The target is immunity protein 53 of a polymorphic toxin system from the bacterial family Streptosporangiaceae. The site is a largely acidic helical surface near its amino terminus, with an adjoining strand and loops.

Target sequence: MPVPPKQLKSLVEDEVDSHAYKHWPQLGEVTVRWRGSYGYLTGHWDDDEDDTGFPLARIEYLGSPEMWTFAIYQPSSDSYQESVLLNGRPVGTPNEALDCACTIHLAQTDDHTR

The binder is a nanobody, which starts as: QVQLQESGGGLVQAGGSLRLSCTASGRTRRIYTRGWFRQAPGKDREFVAAIRWRDGSTDNAGSVKGRFTISRDNAKNTVYLQMNSLKPEDTAVYYCAAGHETLPRSPSEYDYWGQGTQVTVSS

The two are predicted to dock like this:
């Protein structure tokens, strides 16, 4: 499986957090941890002193900057489940994966409805 | 929350060089891009150059390619614009900008602006 180049990793880290800043203002930060072809998206609350974060999704690089698979984090099993994006496609951009994960995990959440 | 202060403008003869500086103060968290715009009298604000803060990658407008270089000093929280081979058409007020988007070219996509510094290139 292709591994994302260092420059692409750096760009994805900025782009997903910039996207979160604009579209998911309840999040103080989104970070990405890399392992092989996988990127693991983690959300962080602004007021979280521990900065423990919560897993959102896993993305997998398919060899093109706009082609990534999407797996949603499932807290009940502490695992990632392959899924489709909001537009019904199984492959898309990191920002599309972030939107899907935030829609699932932040919609109808405790203090941050909507 | 972020303030930008430009310096280094002035009067220079055509073919000369000038270096602009812009120092940020305040909280720069989640500011991904800093850049330079310019505005000549009676014209719209024009993109000049931008730099992505994390890795220093740059984007330059075609009108200044090969003549202007944007750079940064992370420790001084400062972005620079080195302007070489200046022409009278480079005469403008130059504005430092910063924002939460990654390498945008439109002024509306930048969130913070300096007061501007005048650059005048005489023939």
């Amino acid at each position: 499986m292709p591994v994302p180049p260092k420059q692409l990793k750096s760009l994805v880290e900025d782009e997903v957090d910039s996207h979160a800043y604009k579209h998911w203002p309840q999040l103080g930060e989104v970070t990405v941890r890399w392992r092989g072809s996988y990127g693991y998206l983690t959300g962080h609350w602004d007021d979280d002193e521990d900065d423990t974060g919560f897993p959102l999704a896993r993305i997998e690089y398919l060899g093109s900057p706009e082609m990534w698979t999407f797996a949603i984090y499932q807290p009940s099993s502490d695992s990632y489940q392959e899924s489709v994006l909001l537009n019904g496609r199984p492959v898309g951009t990191p920002n599309e994966a972030l939107d899907c994960a935030c829609t699932i995990h932040l919609a109808q959440t405790d203090d941050h409805t909507r | 929350q972020v303030q930008l202060q430009e310096s280094g403008g002035g009067l220079v003869q055509a073919g000369g060089s000038l270096r602009l500086s812009c120092t940020a103060s305040g909280r720069t968290r989640r500011i991904y891009t800093r850049g330079w715009f310019r505005q000549a009298p009676g014209k719209d604000r024009e993109f000049v150059a931008a730099i992505r803060w994390r890795d220093g990658s740059t984007d330059n407008a075609g009108s200044v390619k090969g003549r202007f270089t944007i750079s940064r000093d992370n420790a001084k929280n400062t972005v620079y614009l080195q302007m070489n081979s200046l022409k009278p058409e480079d005469t403008a007020v130059y504005y430092c900008a910063a924002g939460h988007e990654t390498l945008p070219r439109s002024p509306s996509e930048y969130d913070y602006w300096g007061q501007g510094t005048q650059v005048t290139v005489s023939s």

Nothing here has been tested at the bench; the structures and all effects on binding are computed. Numbering runs sequentially along each chain and follows no antibody scheme.

All three binding loops take part. In CDR1, Arg30 and Tyr32 meet target Asp17. In CDR2, Arg52 and Arg54 pair with target Asp14. In CDR3, His100 rests against target Tyr21, and Glu101 pairs with target Lys22.

The first step puts leucine in place of Arg29, isoleucine in place of Arg30, phenylalanine in place of Tyr32 and tyrosine in place of Arg52, which leaves a far weaker predicted binder. Originally, Arg30 forms a salt bridge with target Asp17 and Arg52 with target Asp14, and all three arginines hydrogen-bond to the target backbone. The variant cannot be placed reliably, so its contacts are unknown, but losing so much positive charge beside an acidic surface is a plausible cause.

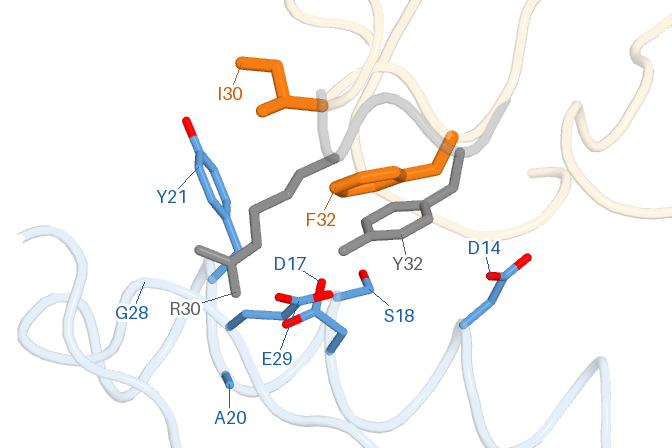
Binder Ile30 and Phe32 laid onto the earlier pose near target Asp14, Asp17 and Tyr21, with old side chains gray, new ones orange and target residues blue. Here and below, any dashes link polar atoms that lie close in one sampled model; a bond that most other predictions lack is treated as absent in the text.

If the binder instead takes tyrosine in place of Arg30, phenylalanine in place of Tyr32, histidine in place of Arg52 and proline in place of Glu101, its complex is predicted to form far less readily. The side chains that pair with target Asp17, Asp14 and Lys22 all go, and proline may also distort CDR3. No dependable pose emerges.

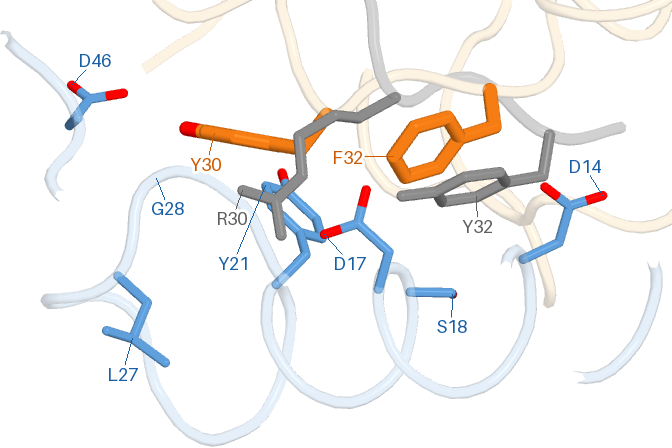
Binder Tyr30 and Phe32 with target Asp14, Asp17 and Tyr21.

Basically, phenylalanine in place of Tyr32 with tyrosine in place of Glu101 pushes predicted binding upward. Phe32 still lies against target Asp14, Asp17 and Ser18, though it lacks the hydroxyl that bonded to Asp17. Tyr101 trades a salt bridge with target Lys22 for packing against it. Elsewhere, binder Arg30 gains packing with target Gly28, and binder Thr102 loses its packing with target Glu15. We cannot credit either mutation alone. Both enter the working design, the best so far, on which each new step builds.

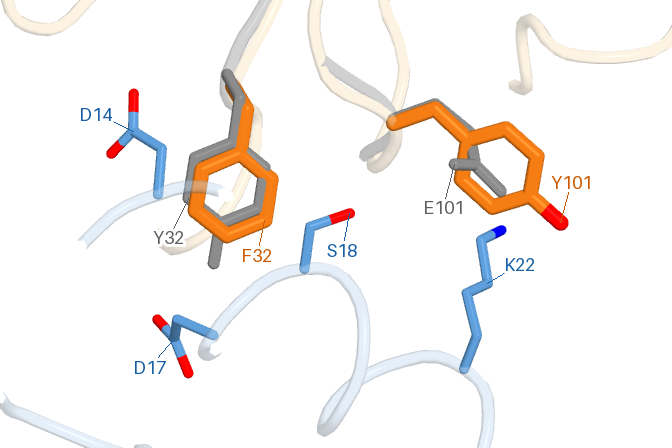
Binder Phe32 and Tyr101 with target Asp14, Asp17, Ser18 and Lys22.

Introduce phenylalanine in place of Arg52, glutamine in place of Arg54, alanine in place of Asp55 and phenylalanine in place of Asp111, and what you get is a large decline in predicted binding. The new CDR2 side chains settle against target Leu11, Asp14 and Glu15, while Phe111 only grazes target Tyr21. Salt bridges to target Glu13, Asp14 and Lys22 disappear, and the new packing apparently cannot make up for them.

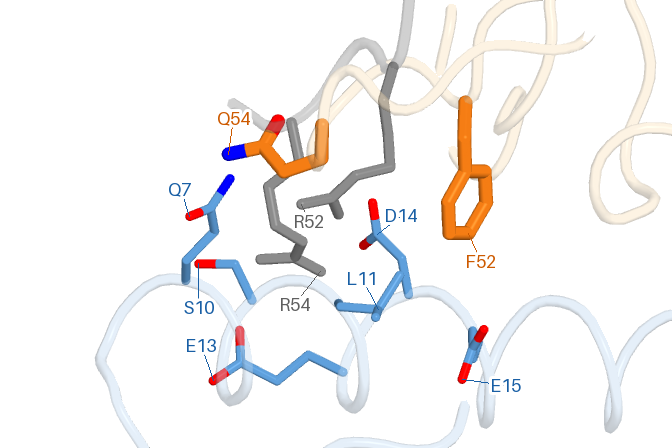
Binder Phe52 and Gln54 with target Leu11, Glu13, Asp14 and Glu15.

Asparagine in place of Arg30, on its own, leaves the binder far weaker in the prediction, with no settled pose. Besides pairing with target Asp17, the arginine lies against target Tyr21 and hydrogen-bonds to the target backbone at Asp17, Leu27 and Gly28. Asparagine can donate hydrogen bonds too, but it is neutral and probably too short to reach these partners.

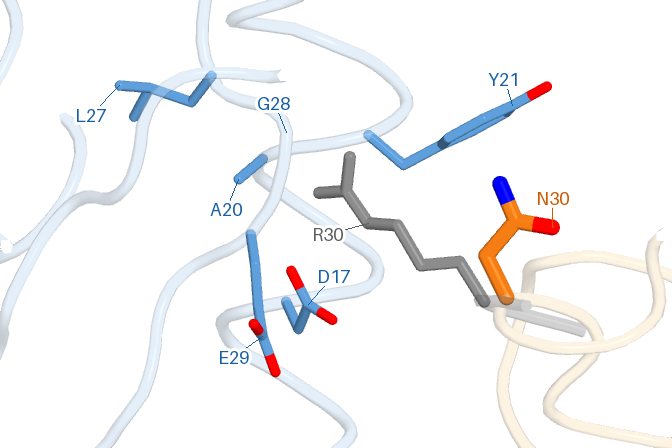
Binder Asn30 laid onto the earlier pose, with target Asp17, Tyr21, Leu27 and Gly28.

If the working design receives asparagine in place of Arg52 and leucine in place of Tyr101, the complex is expected to form much less readily. Arg52 hydrogen-bonds to target Ser10, touches Leu11 and pairs with Asp14, while Tyr101 leans on target Lys22. The variant's placement is uncertain; the lost arginine is the likelier cause, though leucine may contribute.

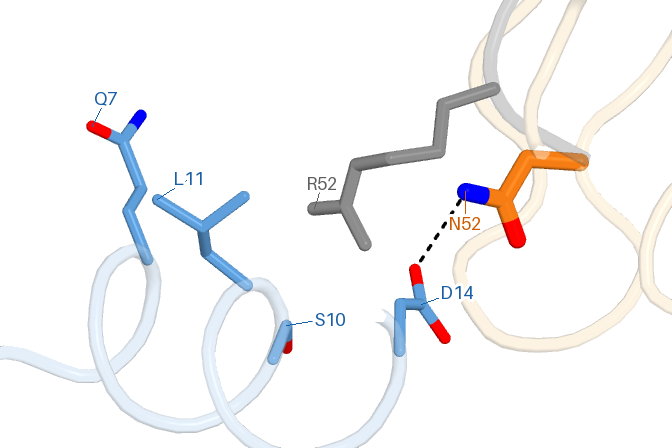
Binder Asn52 with target Ser10, Leu11 and Asp14.

The next step combines leucine in place of Arg30, tyrosine in place of Phe32, asparagine in place of Arg52 and tyrosine in place of His100. Basically, this pushes predicted binding sharply downward. Position 32 merely reverts, so suspicion falls on the missing arginines, and perhaps on losing His100, which hydrogen-bonds to target Tyr21. There is no trustworthy pose to tell us more.

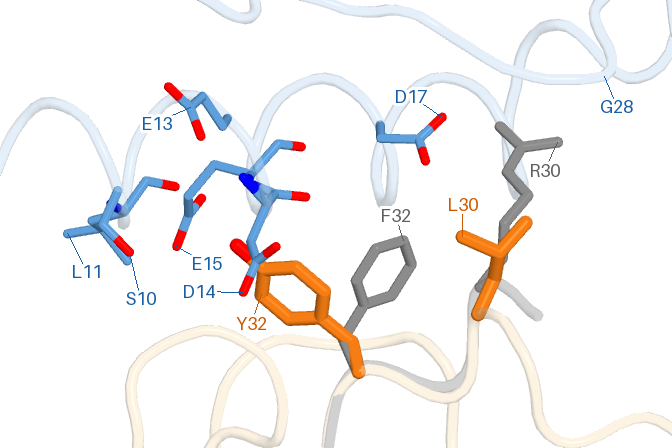
Binder Leu30 and Tyr32 laid onto the earlier pose, with target Asp14, Asp17 and Gly28.

Introduce aspartate in place of Thr102 and you get a steep decline in modelled binding. The threonine sits against target Asp14 and hydrogen-bonds to target Glu15. The variant finds no clear position, but we can infer that a carboxylate beside these acids would be repelled.

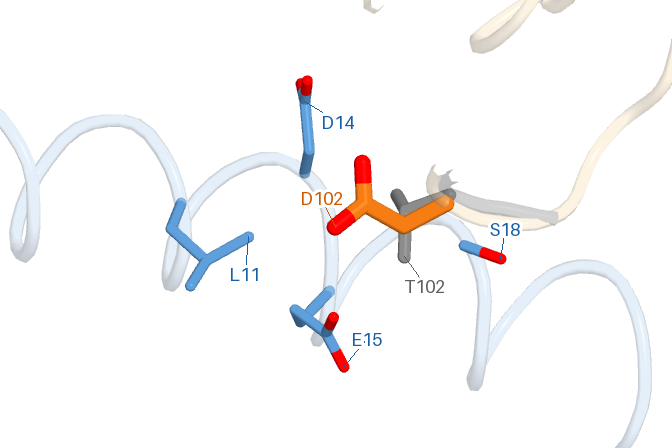
Binder Asp102 laid onto the earlier pose, with target Asp14 and Glu15.

Serine in place of Arg54 leaves the nanobody a stronger predicted binder. The arginine's salt bridges to target Glu13 and Asp14 give way to a hydrogen bond with Asp14, and binder Thr102 regains its packing against target Glu15. So a salt bridge is not automatically worth keeping. Perhaps, with binder Arg52 already engaging that aspartate, a small polar neighbour fits more easily than another long cation. Ser54 joins the working design.

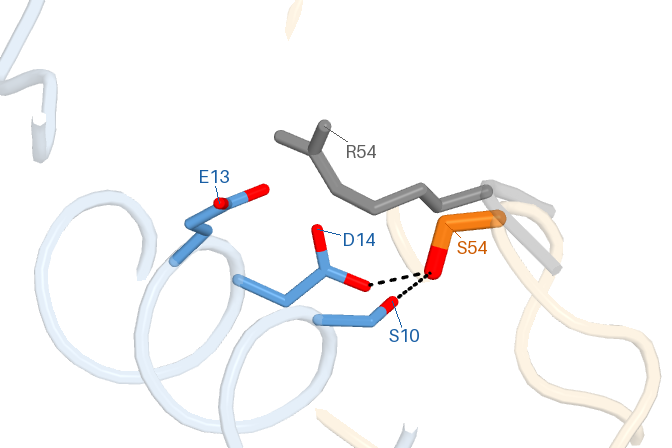
Binder Ser54 with target Ser10, Glu13 and Asp14.

If the binder now takes lysine in place of Arg52 and isoleucine in place of Ser54, its complex is computed to form far less readily, and its pose becomes doubtful. Lysine keeps the charge but lacks arginine's flat, multi-donor head, which may be needed to span target Ser10 and Asp14. Isoleucine cannot supply serine's hydrogen bond to target Asp14. Either change could be responsible.

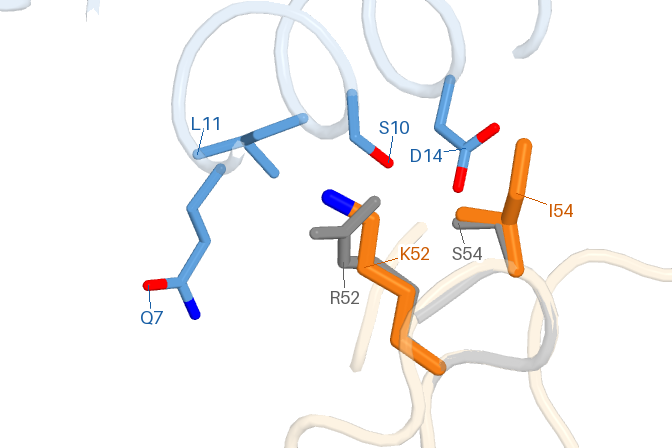
Binder Lys52 and Ile54 laid onto the earlier pose, with target Ser10, Leu11 and Asp14.

Basically, threonine in place of Arg30 with alanine in place of Ser54 drives predicted binding far downward. The new contacts are unresolved, but threonine seems too short to bridge target Asp17 and Gly28, and alanine has no hydroxyl to offer target Asp14.

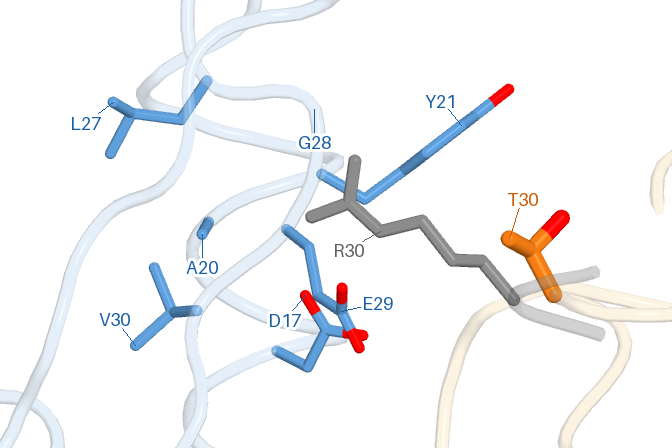
Binder Thr30 laid onto the earlier pose, with target Asp17, Tyr21 and Gly28.

Put phenylalanine in place of Arg30 and leucine in place of Tyr101, and what you get is a large predicted loss of binding, without a reliable pose. A ring might mimic arginine's packing against target Tyr21, but it cannot provide the salt bridge or hydrogen bonds. Leucine's effect beside target Lys22 cannot be separated out.

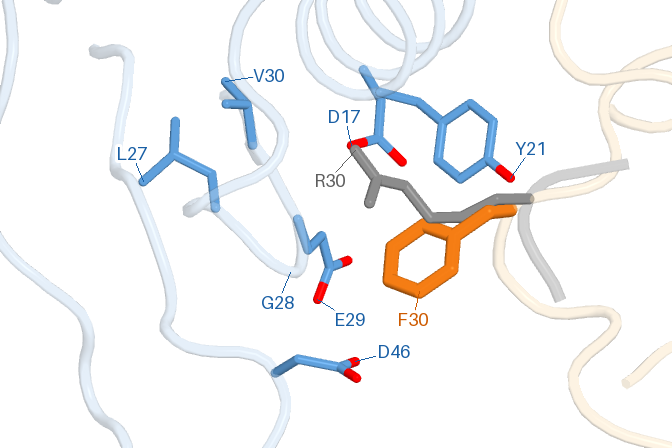
Binder Phe30 with target Asp17, Tyr21, Leu27 and Gly28.

Glycine in place of Ser57 leaves a weaker binder by prediction. Neither residue touches the target consistently, although binder Thr102 loses its packing with target Glu15. The contacts offer little explanation; glycine may simply loosen CDR2.

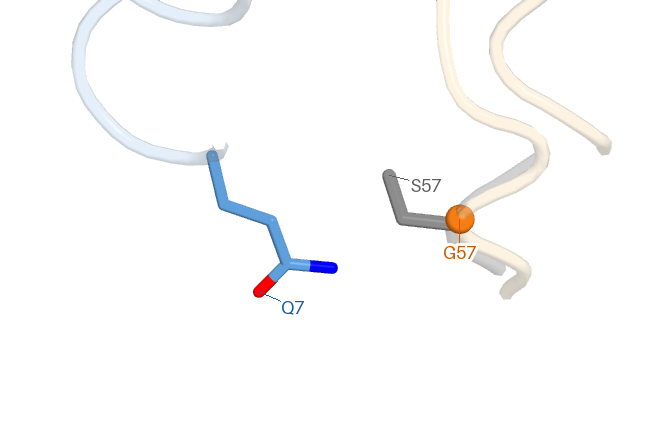
Binder Gly57 with target Gln7.

If we put phenylalanine in place of Ser54, leucine in place of Asp55, alanine in place of Ser57 and tryptophan in place of His100, the complex is predicted to form much less readily. Ser54 and His100 hydrogen-bond to target Asp14 and Tyr21 respectively, whereas the other two positions make little or no contact. The large rings may crowd the helix, but the pose is too uncertain to confirm that.

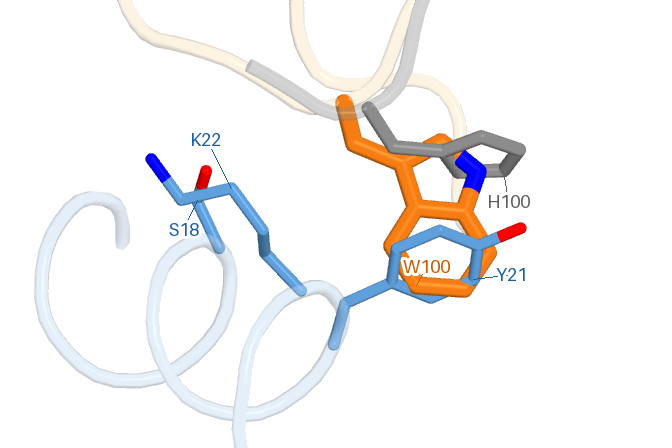
Binder Trp100 laid onto the earlier pose, with target Ser18, Tyr21 and Lys22.

Another step brings isoleucine in place of Arg30, threonine in place of Phe32, arginine in place of His100 and histidine in place of Tyr101. Basically, expected binding goes steeply downward, and no convincing placement remains. The side chains covering target Asp17, Ser18, Tyr21 and Lys22 all change together, though losing Arg30 could be explanation enough.

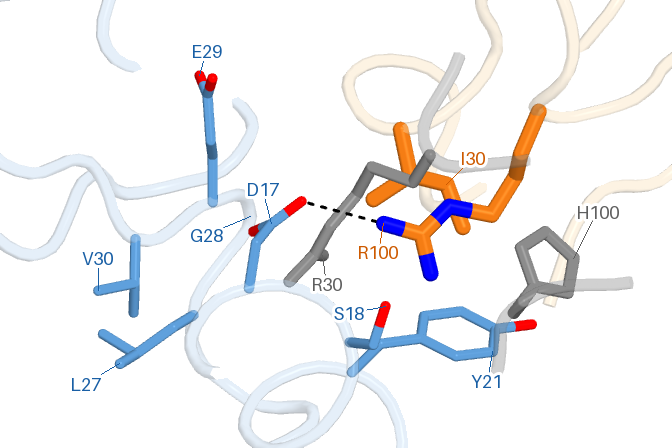
Binder Ile30 and Arg100 with target Asp17, Ser18 and Tyr21.

Introduce tyrosine in place of Arg29, glutamate in place of Tyr101, valine in place of Thr102 and alanine in place of Pro107, and what you get is an improvement in predicted binding. Tyr29 keeps the hydrogen bond to the backbone of target Gly28 and adds packing against target Asp47. Glu101 restores the salt bridge with target Lys22. Val102, shaped much like threonine, still rests on target Asp14 and Glu15, while position 107 has no lasting contact before or after. The gain belongs to the set, and all four mutations are kept.

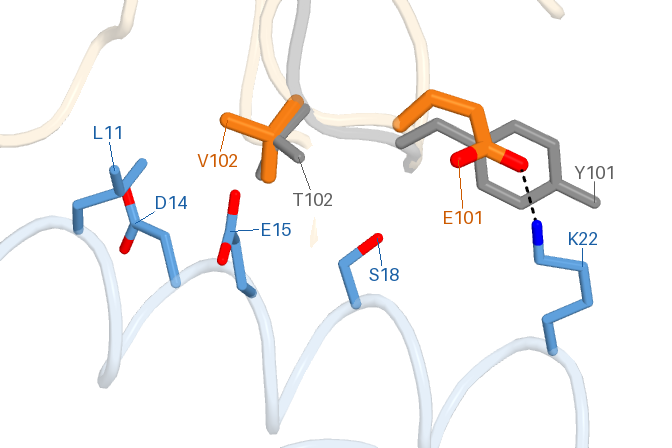
Binder Val102 and Glu101 with target Asp14, Glu15 and Lys22.

This working design is the best overall, with a confidently modelled interface and far better predicted binding than the start. It differs from the starting nanobody at Tyr29, Phe32, Ser54, Val102 and Ala107.

Final sequence: QVQLQESGGGLVQAGGSLRLSCTASGRTYRIFTRGWFRQAPGKDREFVAAIRWSDGSTDNAGSVKGRFTISRDNAKNTVYLQMNSLKPEDTAVYYCAAGHEVLPRSASEYDYWGQGTQVTVSS

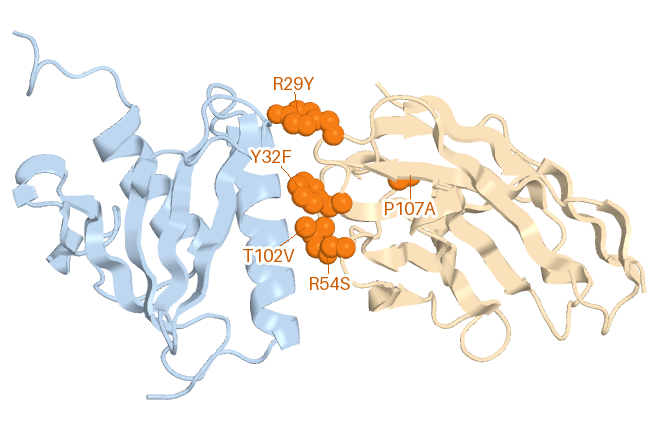
The whole final complex, with the target pale blue, the binder pale orange and side chains that differ from the start as orange spheres.

What does this target want from a binder? The predictions favor arginine at position 30, joining target Asp17 to the backbone around Gly28, and arginine at 52, joining target Ser10 and Asp14. The evidence is firmer for Arg30, since Arg52 is never changed alone. His100 against target Tyr21 also looks worth keeping, with the same reservation.

Around these, the favored binder has a small polar serine at 54, an aromatic ring at 32 against the helix, and a compact neutral residue at 102. Glutamate or tyrosine at 101 can meet target Lys22, while binder Arg27 and Tyr29 engage target Asp47. The predictions argue against aspartate at 102, glycine at 57, and exchanging the arginines at 30 and 52 for hydrophobic or shorter side chains.